User: The target is the surface antigen domain-containing protein from Cupriavidus.

Target sequence: MRQIRSRHARVALLVLVMATAPAHAYFDYFLNGTVIGTLRKDEVPQYIHLYKDALANVPDGGTVPVQFPAVDRRPAITGTLTLERSRMEQGHKCRRVRSDLAQAGRKERWAGWFCQTPDGDWKRQTAKR

Starting nanobody, numbered sequentially: QVQLVESGGGSVQAGGSLRLSCAASGYIFLIFVMGWFRQAPGKEREGVAALNIDSGRTYYADSVKGRFTVSLDNAKNTVYLQMNSLKPEDTALYYCAASYNPRPDWRRPEEFHYWGQGTQVTVSA

The predicted pose of the binder on its target:
């Protein structure tokens, strides 16, 4: 008794149609256009602690490295935080910090002023009307 | 850890007004964008309004332009949504959201890292 199974070719065709759907989520991350926007939720607290430790402890002109390894399809993030200047404003210390980040050939710089709160924490100074 | 607490929801007749508040606390240090989303029963969560904290620029869904205004009180870490000329179509659970992305697609929920529990808005005809 000899039985031939001639229907194996159609299985391979169905697999090819379904393989392309996941790529669109990866593409969306690059459309955001910023390095900092690709931080994962679990990486955000780490970056904030690094920022606040730098504000508290690094002298003007000092730098701190930034490193987040590649995960899934998110390329590694590297760079520095630079403590540029300090000033006193209405009795509280304010400091200017510059971040210089790099990711997969993309470079990004942000800078801003941060002022110390009465409880010793730090808050970003915003210039709004 | 960021905590977002909405308040100010309730029931109102069509044509009425409500002001939602979103008080932010915790690790708000690098939040760049605050957004308002809503979800009606059986529908997907949709972006309503957003504000970039650094620039002050605001964004609105076409369905709410001219009726809704988003604003920030930085001293109180609170974002407001003033909702005027309310319609029955505005009935939804309204969420506050926060993003560390400086330039998110503000309409898309997946671009936001932190969320409140929501506050119900009900507009009767």
């Amino acid at each position: 008794m000899r039985q031939i199974r001639s229907r194996h070719a159609r299985v391979a065709l169905l697999v090819l149609v379904m393989a392309t759907a996941p790529a669109h989520a990866y593409f969306d991350y690059f459309l955001n256009g910023t390095v900092i926007g690709t931080l994962r939720k679990d990486e955000v607290p780490q970056y904030i602690h690094l920022y606040k430790d730098a504000l508290a402890n690094v002298p003007d002109g000092g730098t701190v490295p930034v490193q987040f390894p590649a995960v899934d399809r998110r390329p590694a993030i590297t760079g520095t935080l630079t403590l540029e200047r300090s000033r006193m404003e209405q009795g509280h210390k304010c400091r200017r910090v510059r971040s210089d980040l790099a990711q997969a050939g993309r470079k990004e710089r942000w800078a801003g002023w941060f002022c110390q709160t009465p409880d010793g924490d730090w808050k970003r100074q915003t210039a709004k009307r | 850890q960021v905590q977002l607490v909405e308040s100010g929801g309730g029931s109102v007749q069509a044509g009425g007004s409500l002001r939602l508040s979103c008080a932010a606390s915790g690790y708000i240090f690098l939040i760049f964008v605050m957004g308002w989303f809503r979800q009606a029963p059986g529908k997907e969560r949709e972006g309503v309004a957003a504000l970039n904290i650094d620039s002050g620029r605001t964004y609105y869904a076409d369905s709410v332009k001219g009726r809704f205004t988003v604003s920030l009180d930085n001293a109180k870490n609170t974002v407001y949504l003033q909702m005027n000329s309310l319609k029955p179509e505005d009935t939804a659970l309204y969420y506050c959201a926060a993003s560390y992305n400086p330039r998110p697609d503000w309409r898309r929920p997946e671009e936001f890292h932190y969320w409140g529990q929501g506050t119900q808005v009900t507009v009767s005809a």

All structures and binding effects here are computed predictions, not measurements. What does the binder mutation S55A do?

Advisor: Predicted affinity is essentially unchanged. This CDR2 serine has no lasting contact with the target, and alanine only grazes target A127, so the hydroxyl seems to matter little. The starting design remains the parent sequence.

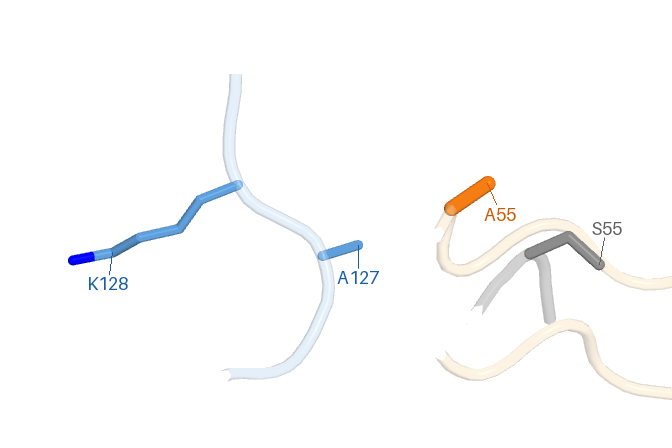
S55A near target A127 and K128, with the old side chain gray, the new one orange and target residues blue. Each close-up shows one of several predicted models, with close polar atoms joined by dashes; the text follows the consensus of the predictions, so the two can differ.

User: What about L30R, in CDR1?

Advisor: Predicted affinity falls sharply. The leucine rests against target Y47, I48 and Y51, whereas the arginine variant cannot be placed reliably. Burying a charge in that hydrophobic patch is probably too costly.

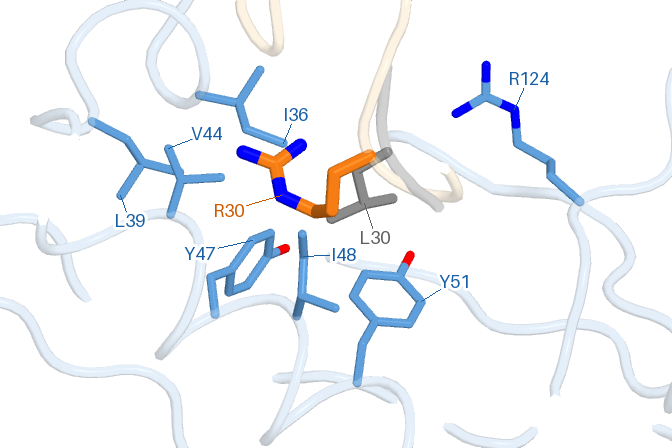
L30R overlaid on the parent's pose, near target Y47, I48 and Y51.

User: And E111N with H113E, in CDR3?

Advisor: Predicted binding stays about level. Position 111 loses a faint contact with target N32, and position 113 trades one with target K41 for one with G37. Binder N74 gains a hydrogen bond to the target R124 backbone, without evident benefit. Neither mutation is kept.

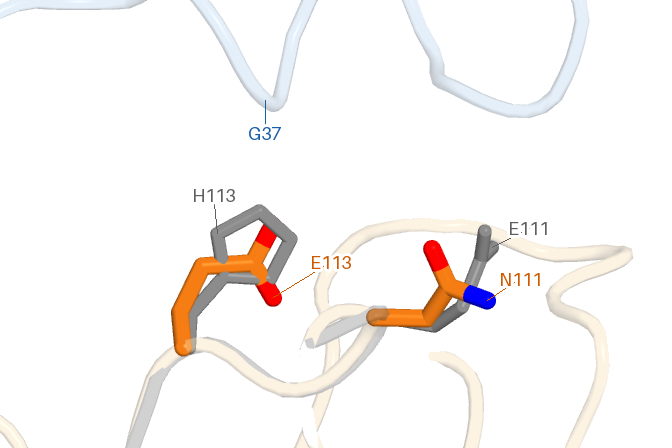
H113E and E111N with target G37, the parent overlaid on the new pose.

User: How does I31V with R103H fare?

Advisor: It is a comparable predicted binder, so the parent sequence stands. CDR1 position 31 hydrogen-bonds to target R124 through its backbone, which valine does too. In CDR3, histidine gives up only a glancing contact with target T34.

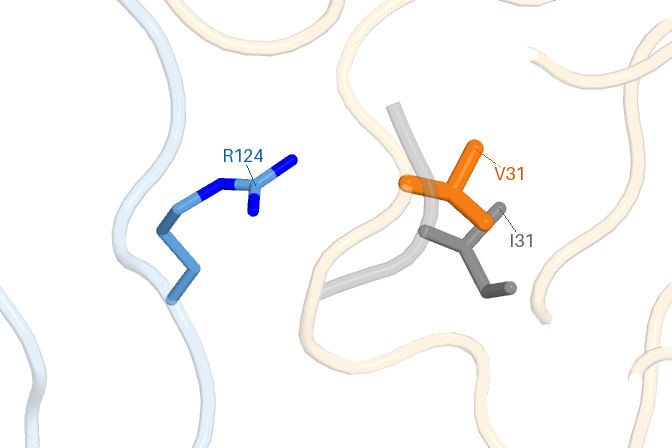
I31V beside target R124.

User: What if that position takes a charge, with I31E?

Advisor: Predicted affinity holds steady, and the mutation is not kept. The backbone bond to target R124 survives again, suggesting that the side chain matters little here. Binder Y27 adds contacts with target T117 and K123, and binder I28 a backbone bond with R124, for no net gain.

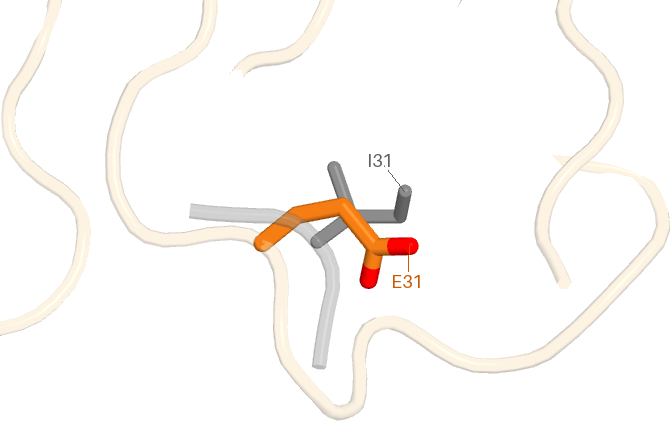
Close-up of I31E.

User: What happens with F32D and Y100S together?

Advisor: The variant is a far poorer predicted binder. F32 in CDR1 lies against target R124, and Y100 in CDR3 against target V44. With small polar residues replacing both rings, no dependable binding arrangement emerges. Lost packing is a likely cause, though neither mutation can be singled out.

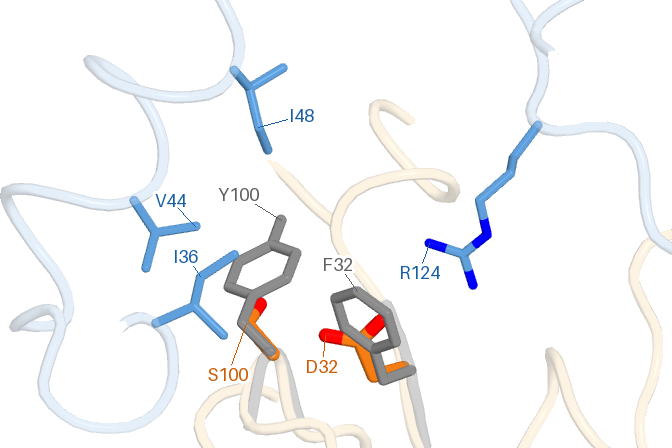
F32D and Y100S overlaid on the parent's pose, near target V44 and R124.

User: How about F29M, in CDR1?

Advisor: Predicted affinity rises greatly, and this variant becomes the parent sequence. Methionine keeps phenylalanine's contacts with target I48, K52, Y51 and F114 and the backbone bond to R124, though not the W122 contact in this model. Elsewhere, binder I53 meets target T126, and the binder H113 backbone hydrogen-bonds to target K41. A flexible hydrophobic chain may let the nanobody settle better than a rigid ring does.

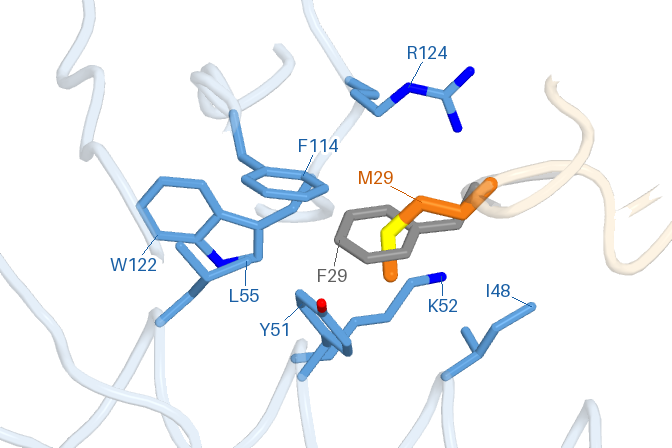
F29M among target I48, Y51, K52, F114 and W122.

User: What does adding L30F and E111R do?

Advisor: It gives a better predicted binder, and both mutations join the parent sequence. Phenylalanine retains leucine's contacts with target Y47, I48 and Y51 and also reaches I36, W110 and F114. Position 111, which brushes target L31 and N32 as glutamate, brushes only L31 as arginine. Binder M29 loses target Y51, and binder N74 loses target T126. Better filling of the aromatic pocket plausibly explains the gain, but no variant separates the two mutations.

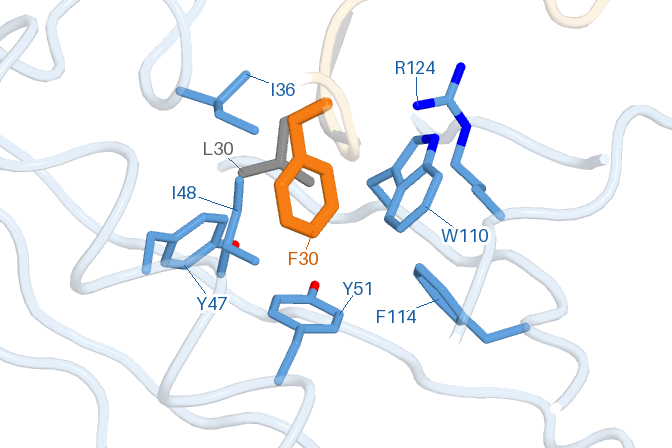
L30F among target I36, Y47, I48, Y51, W110 and F114.

User: And Y114R, in the binder's CDR3?

Advisor: Predicted affinity falls steeply. The tyrosine lies along target K41, while arginine finds no stable partner. A ring suits lysine's hydrocarbon stem, and another positive charge may be repelled. Despite some new contacts elsewhere, binder M29 also loses target W122, and binder F30 loses target W110 and F114.

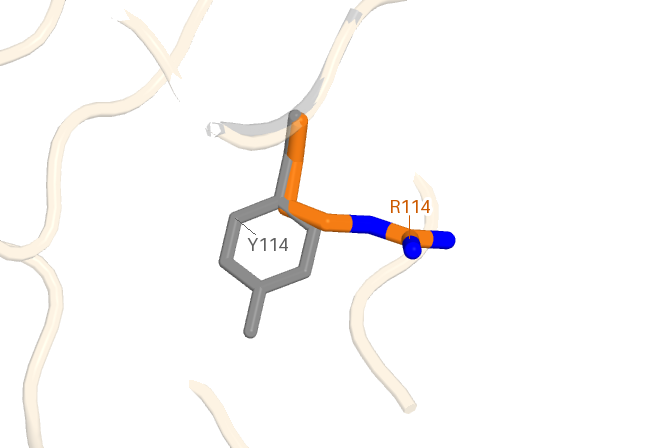
Y114R, with the parent overlaid on the new pose.

User: What about Y114Q combined with F32L?

Advisor: This is a much poorer predicted binder. Leucine keeps phenylalanine's contacts with target W110 and R124, but glutamine does not hold target K41. The nanobody shifts, separating its M29 from target W122 and its F30 from target F114. Since glutamine is neutral, losing the tyrosine ring may be the problem shared with Y114R, although F32L could contribute.

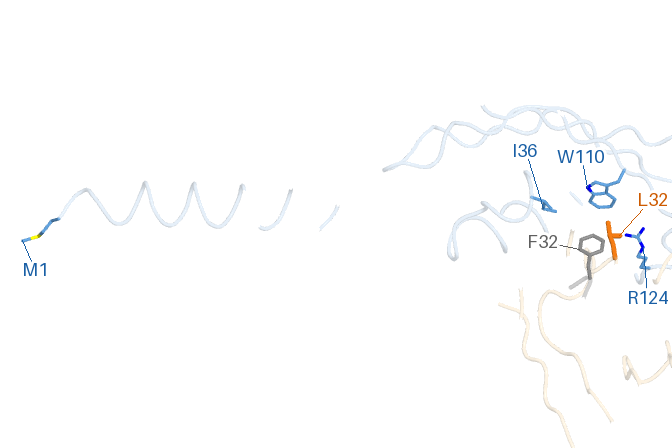
F32L near target I36, W110 and R124.

User: How does M29L with S55G compare?

Advisor: There is no appreciable change in predicted affinity, and the parent sequence stays. Leucine keeps target I48, F114 and the backbone bond to R124, exchanging K52 and W122 for packing against K123 and R124. Glycine merely skims target A127. Position 29 appears to accept another medium-sized aliphatic residue.

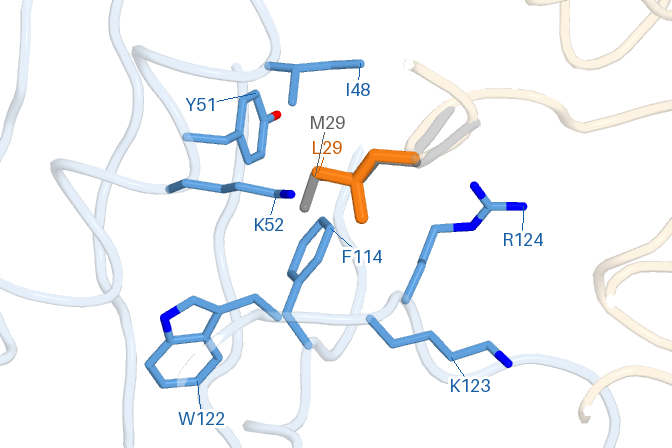
M29L among target I48, F114, K123 and R124.

User: What does F30Y do?

Advisor: Predicted affinity falls a long way. Tyrosine keeps target I48 and Y51 but loses I36, Y47, W110 and F114, and neighboring CDR1 residues shed contacts too. The pocket probably lacks either room or a hydrogen-bond partner for the hydroxyl.

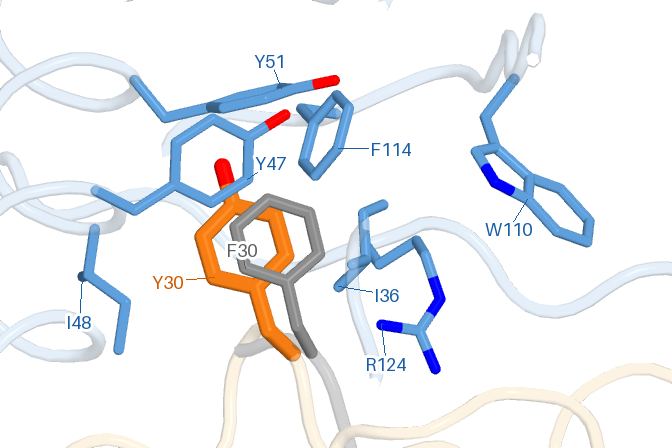
F30Y with target I36, Y47, I48, Y51, W110 and F114.

User: And Y27A together with D54G?

Advisor: The pair makes a far poorer predicted binder. In CDR1, Y27 covers target P45 and I48, whereas alanine hardly reaches I48. In CDR2, the D54 salt bridge to target R124 gives way to a backbone bond between glycine and target A127. The pose moves, and binder F30 loses target I36 and W110. Either mutation, or both, could be responsible.

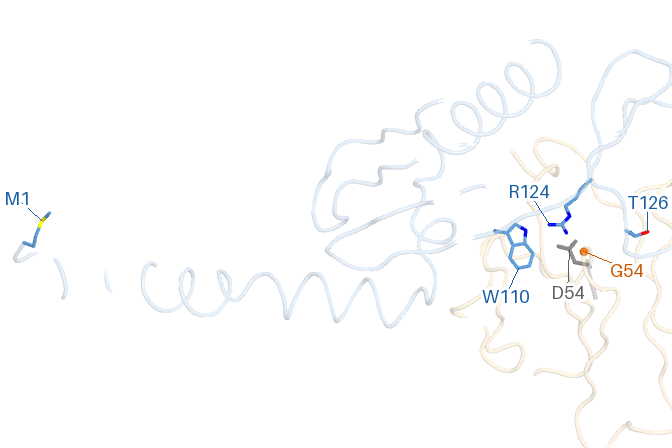
D54G near target W110, R124 and T126.

User: What comes of P104A, in CDR3?

Advisor: Predicted affinity rises, and the mutation enters the parent sequence. Neither proline nor alanine makes a persistent target contact, so direct interactions do not explain it. Neighboring binder R103 now rests on target T34, perhaps because removing proline's constraint lets the loop adjust.

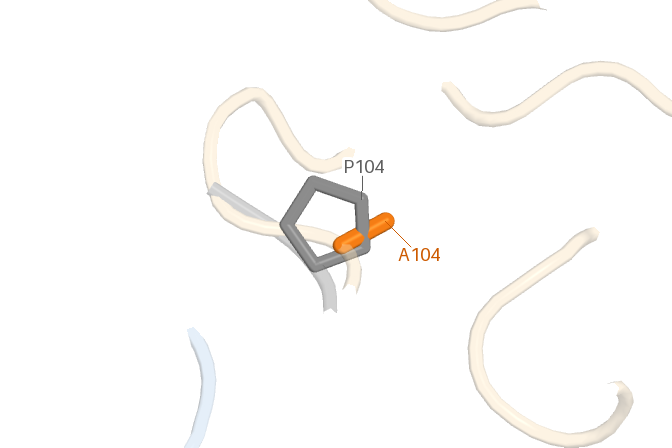
Close-up of P104A.

User: How about M29W with Y100F?

Advisor: Predicted affinity falls heavily. Tryptophan keeps methionine's contacts and adds target Y51 and L55. Phenylalanine keeps target G37, L39 and V44 and adds I36, but lacks tyrosine's hydrogen bond to the L39 backbone. Binder P102 also loses target T34. Crowding at position 29, the missing hydroxyl, or both may outweigh the added contacts.

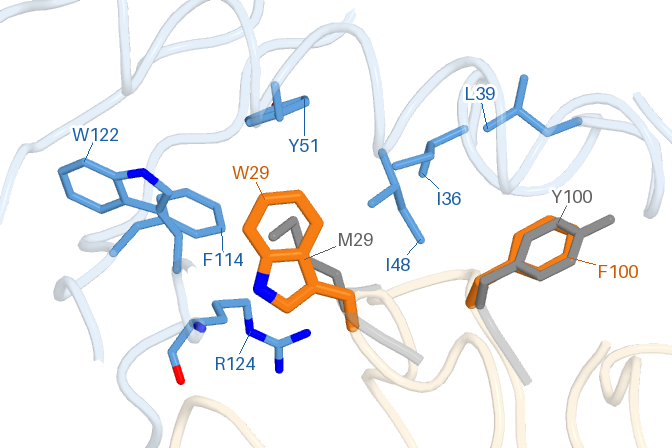
M29W and Y100F near target I36, L39, I48, Y51 and W122.

User: Which design is best overall?

Advisor: The one carrying F29M, L30F, E111R and P104A. It is a far better predicted binder than the start, with a confidently modelled interface.

Final sequence: QVQLVESGGGSVQAGGSLRLSCAASGYIMFIFVMGWFRQAPGKEREGVAALNIDSGRTYYADSVKGRFTVSLDNAKNTVYLQMNSLKPEDTALYYCAASYNPRADWRRPERFHYWGQGTQVTVSA

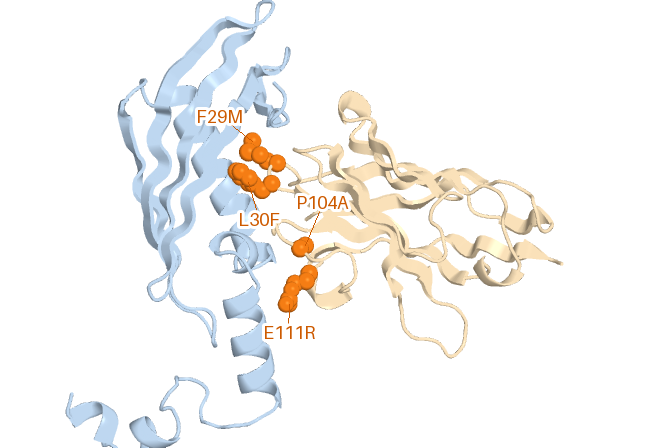
The final complex, with the target pale blue, the binder pale orange and the mutated side chains as orange spheres.

User: What does this target want from a binder?

Advisor: The predictions favor a hydrophobic CDR1 against the patch around target I48, Y51, W110 and F114: a medium-sized, nonaromatic chain such as methionine at binder position 29, and phenylalanine at 30. The backbones of binder positions 29 and 31 hold target R124.

They also favor keeping binder Y114 against target K41. On the less direct evidence of paired mutations, the same goes for binder Y27 and F32 for packing, D54 for its salt bridge to target R124, and Y100 for its bond to target L39. Alanine is preferred to proline at binder position 104. Binder R111 forms a salt bridge with target D28 in the final model, though its own contribution is unknown.

Binder positions 31 and 55 appear tolerant. The changes to avoid are a charge or hydroxyl like those tried at 30, loss of the ring at 114 and, probably, a bulky aromatic at 29.